The binder covers a mostly helical surface of the Coat F domain-containing protein from Eubacteriales, where methionines and other nonpolar residues lie among small and polar side chains. It is a 63-residue minibinder that lays two helices against this surface.

The target sequence is: MQEQAMVTDALNSINNGIKSLSDMITQTDNQELRQTLQQMRNQSETCQYELYTIAKSKNYYQPAKQVSQQEIADVKNTINSIVSQ

The starting binder sequence is: MTREELLGVARHLADFMDKTAELAAGVAASSEPNRRIYRLLVREYRIYRRLYDAFSEAARRAS

Every structure and binding outcome here comes from computation, with nothing measured. Each candidate makes a swap in the binder and is compared with the working design, the best one so far.

R36, on the binder's second helix, forms a salt bridge with target D23 and a hydrogen bond with target Q27. Does R36E reduce predicted binding? Yes, it reduces it. The candidate has no reliable modelled placement, so its contacts are unknown. Glutamate probably trades attraction to D23 for repulsion between like charges.

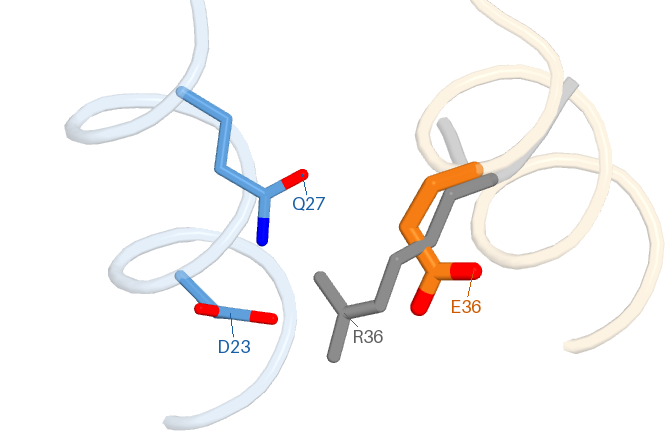
R36E beside target D23 and Q27, with the old side chain gray, the new one orange and target residues blue, as in all the close-ups. Only one of the repeated predictions is pictured each time, with dashes for its possible hydrogen bonds; a bond that most other predictions lack is treated as absent in the text.

Farther along that helix, binder F55 rests against target M6 and A10. Does F55M compromise predicted binding relative to the working design? Yes, severely, and the complex cannot be modelled with confidence. Methionine is also nonpolar, but its flexible chain may be a poor substitute for a broad, rigid ring.

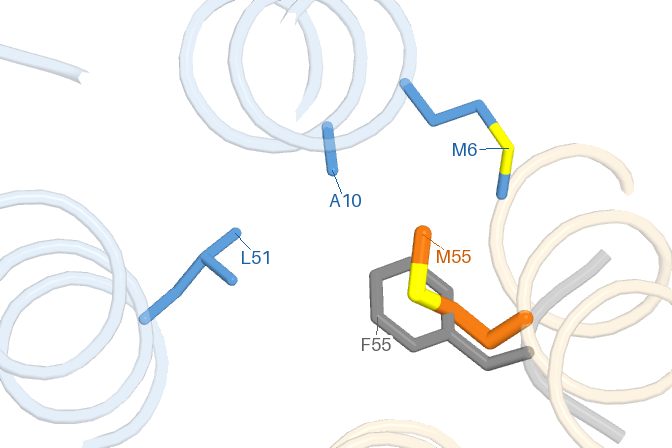
F55M with target M6, A10 and L51.

On the first helix, binder L23 touches target T36. Is L23F a predicted gain or loss for binding? Seemingly a loss. No dependable arrangement of the two proteins emerges, though one possibility is that the ring is too bulky where leucine fits.

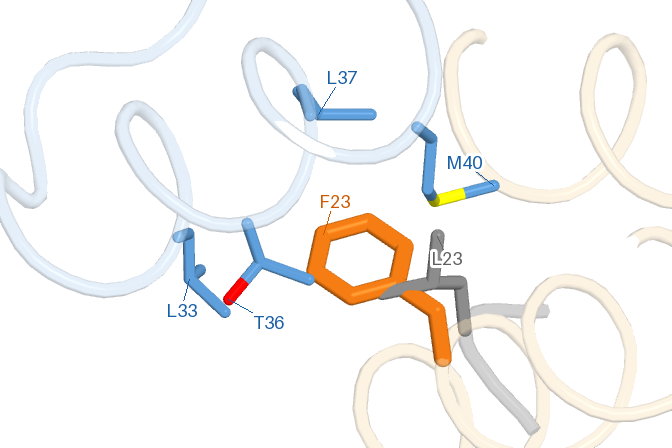
L23F with target L33, T36, L37 and M40.

Binder I37, on the second helix, lies against target M24, Q27 and T28. Is I37W expected to make the binder less effective? No, about equally effective. Tryptophan keeps the same partners. Elsewhere, gains such as binder L23 reaching target L37 may offset losses such as binder R36 letting go of target Q27. The working design keeps isoleucine.

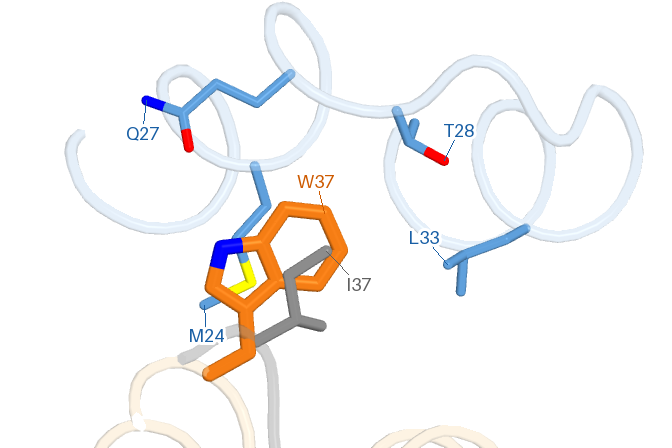
I37W with target M24, Q27, T28 and L33.

The binder's L51, also on the second helix, sits against target A10. After L51Y, does predicted binding go down? Yes, it falls sharply, leaving no trustworthy model of the interface. A small alanine lets the opposing helix come close, which may leave too little room for tyrosine and its polar tip.

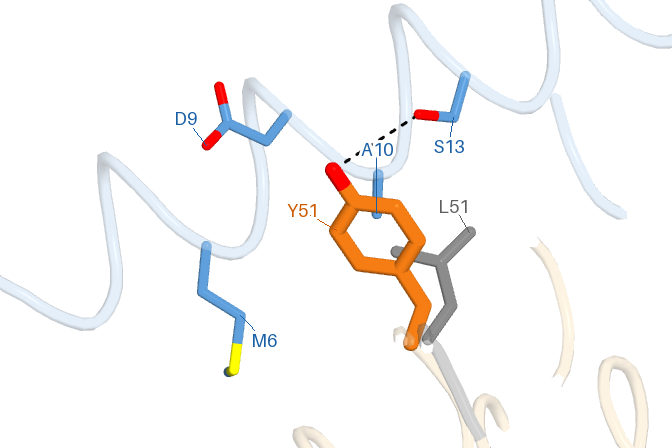
Binder swap L51Y with target M6, D9, A10 and S13.

One turn on, binder A54 touches target M6. Does A54L reduce predicted binding? Yes, it does. The binder's position on the target becomes uncertain, so contacts cannot explain the result. Leucine's branched shape may sit awkwardly beside the methionine.

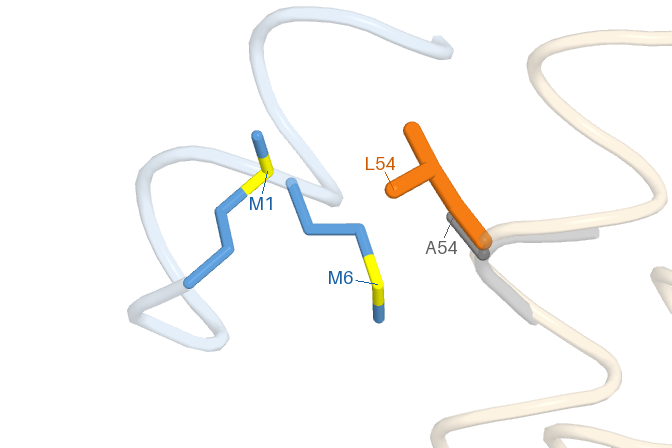
A54L with target M1 and M6.

Binder F16, in the middle of the first helix, lies across target M40, Q43, S44 and C47. Does F16Q compromise predicted binding? No, it is an improvement. Glutamine stays against M40 and makes hydrogen bonds to its backbone and to S44. Binder L23 also reaches target L33 and L37, although binder H12 and R36 lose their hydrogen bonds to target E50 and Q27, respectively. This partly polar patch seems to prefer an amide that can bond with it to a ring that only covers it. F16Q joins the working design.

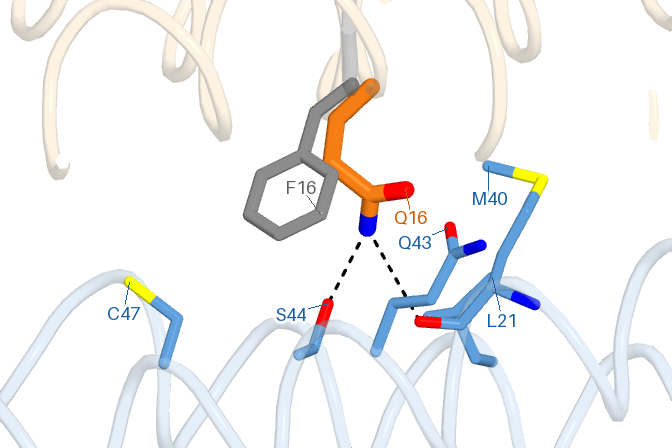
F16Q with target L21, M40, Q43, S44 and C47.

Binder E44, in the middle of the second helix, rests against target S20. Is E44V a gain or a loss for predicted binding? Seemingly a large loss, with no convincing placement of the binder. Valine is shorter, less favorable in a helix and unable to hydrogen-bond through its side chain to serine, and any of these could contribute.

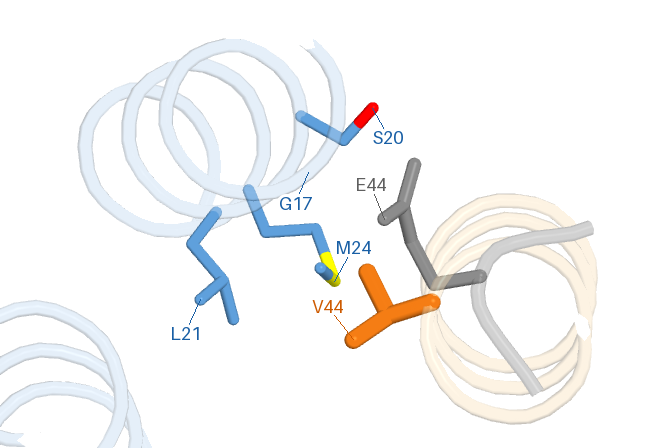
E44V with target G17, S20, L21 and M24.

Binder T20, on the first helix, only grazes target M40. Does T20L render the binder less effective in the prediction? No, far more effective. Leucine settles against M40, while binder Q16 exchanges its hydrogen bond to the M40 backbone for one to target Q43. Binder L51 also reaches target D9. A longer nonpolar side chain probably covers the methionine better, and leucine suits a helix better than threonine does. The working design now carries F16Q+T20L.

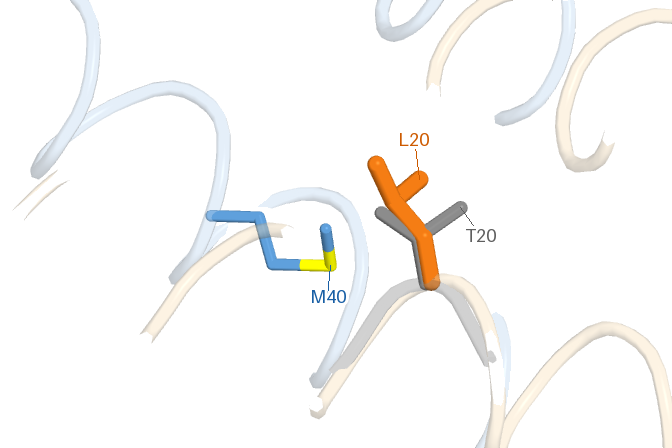
T20L with target M40.

On the second helix, binder L41 leans on target M24. After L41K, does predicted binding go down? Yes, steeply. Lysine still touches M24, but binder R36 loses its salt bridge to target D23, and both R36 and binder I37 part from target Q27. Placing a charge against a nonpolar patch is probably costly and may unsettle this end of the helix.

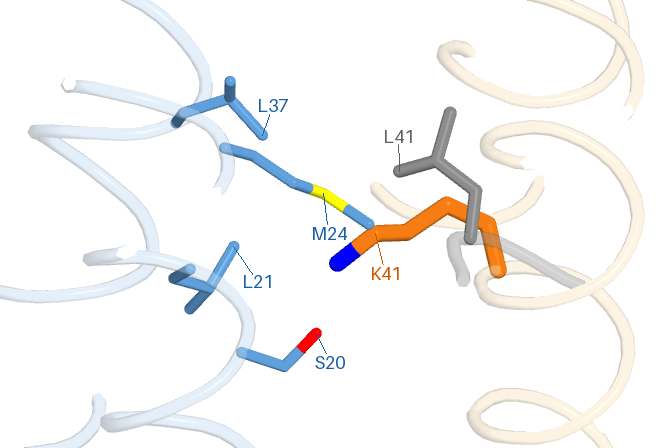
L41K with target S20, L21, M24 and L37.

In the current working design, binder I37 touches target L33 as well as M24, Q27 and T28. Does I37W reduce predicted binding in this setting? Yes, it reduces it. Tryptophan keeps those partners and adds target L37, but binder L23 loses target L33, T36 and L37 and meets M40 instead. The ring appears to compete with L23 for space. A swap that is neutral in one design can be costly once its surroundings change.

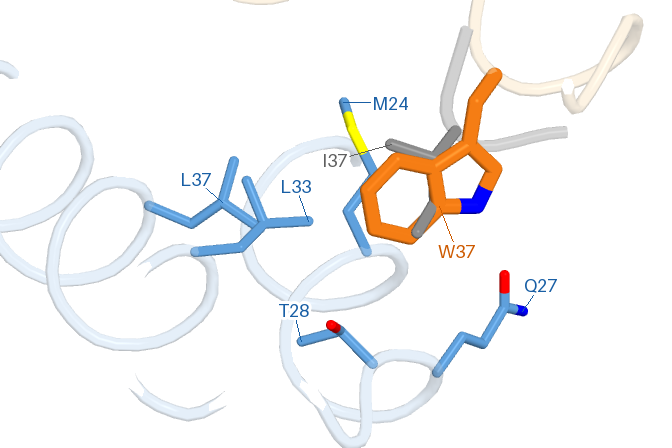
I37W with target M24, Q27, T28, L33 and L37.

Binder A54 still rests on target M6. Does A54K compromise predicted binding relative to the working design? No, it roughly matches it. Lysine keeps the M6 contact and adds a salt bridge to target D9. Size alone therefore seems not to explain leucine's result here, as a flexible, unbranched chain can be accommodated. The salt bridge brings no clear benefit, perhaps because water competes for the charges, and alanine stays.

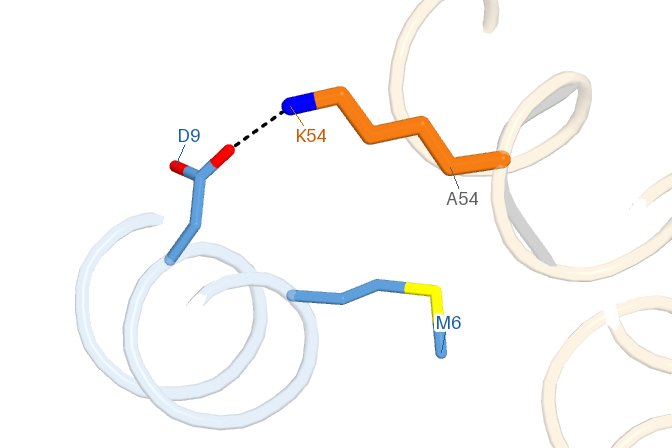
A54K with target M6 and D9.

Near the start of the first helix, binder E5 touches target I54. Is E5F a predicted gain or loss? Seemingly a heavy loss. Phenylalanine spreads over target E50, L51 and I54, while binder M1 loses target L51 and picks up V7. Binder V9 also meets target C47. The ring may displace the binder's first residue, though the contacts alone do not explain so large a drop.

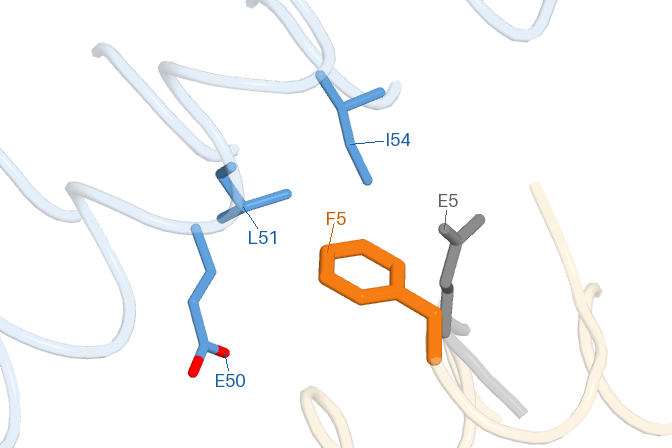
E5F with target E50, L51 and I54.

On the second helix, binder F55 still spans target M6 and A10. Is F55L expected to make the binder less effective? Yes, far less effective. Leucine holds M6 but loses A10, and binder M1, E44 and L51 lose contact with target E3, S20 and D9, respectively, despite some new contacts elsewhere. Together with the methionine result, this suggests that the site needs phenylalanine's shape as well as its nonpolar character.

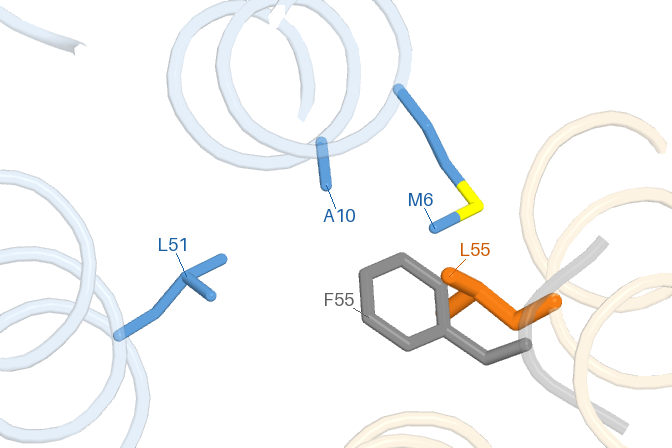
F55L with target M6, A10 and L51.

Binder E5 remains against target I54. After E5I, does predicted binding go down? No, it stays about level. Isoleucine touches the same residue, while binder V9 gains target C47 and binder R36 no longer rests on target Q27. Glutamate's charge seems dispensable, which points to the ring's bulk or shape as the trouble with E5F. The working design keeps glutamate.

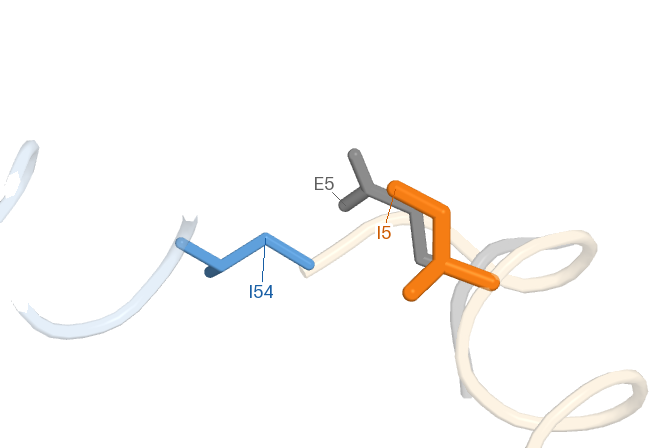
E5I with target I54.

Binder L20, on the first helix, lies against target M40. Does L20V reduce predicted binding? Yes, greatly. Valine still touches M40, but binder Q16 gives up its hydrogen bond to target Q43 and returns to the M40 backbone, as it was with threonine at position 20. Valine and threonine are both short and branch close to the backbone, so leucine's advantage probably lies in reach and helix preference, beyond simply being nonpolar.

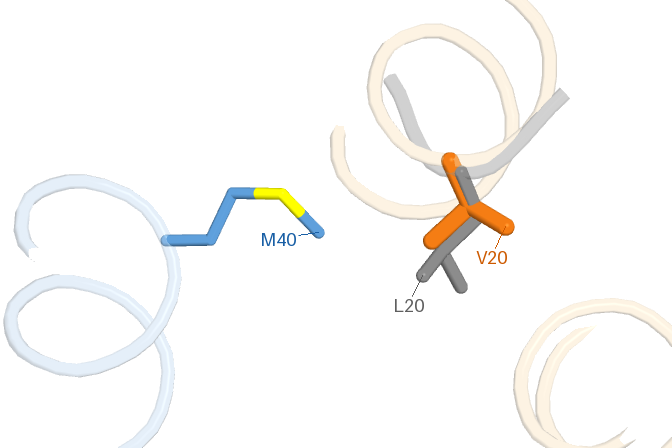
L20V with target M40.

The best design overall is F16Q+T20L, with a confidently modelled interface and far better predicted binding than the start.

Its sequence is: MTREELLGVARHLADQMDKLAELAAGVAASSEPNRRIYRLLVREYRIYRRLYDAFSEAARRAS

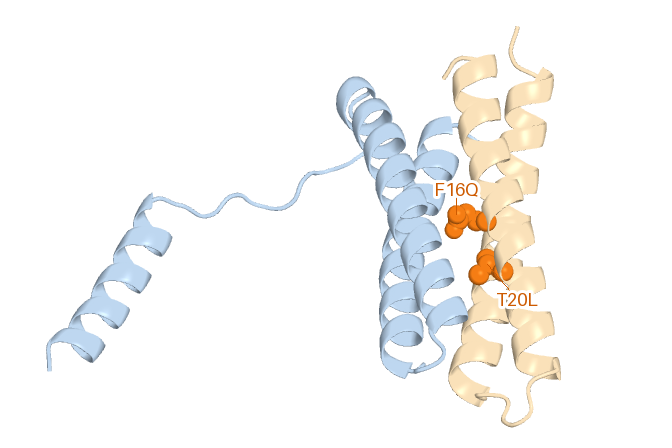
The whole final complex, with the target pale blue, the binder pale orange and the side chains that differ from the start shown as orange spheres.

The predictions favor a binder that covers this target's methionines with well-fitted nonpolar side chains and offers polar partners beside them. On the first helix, that means glutamine at 16 to hydrogen-bond with target Q43 and S44, leucine at 20 against target M40, and leucine at 23 against target L33, T36 and L37. On the second helix, they favor isoleucine at 37 and leucine at 41 over target M24, leucine at 51 against target A10, and phenylalanine at 55 across target M6 and A10. They also favor keeping arginine at 36 opposite target D23 and glutamate at 44 beside target S20.

Binder position 5 tolerates isoleucine and position 54 tolerates lysine, with no predicted gain from either. The predictions disfavor the aromatic rings tried at binder positions 5, 16, 23 and 51, and tryptophan at 37 once F16Q+T20L is in place. They also weigh against short branched residues at 20, valine at 44, a negative charge at 36, lysine at 41, leucine at 54, and methionine or leucine in place of the ring at 55.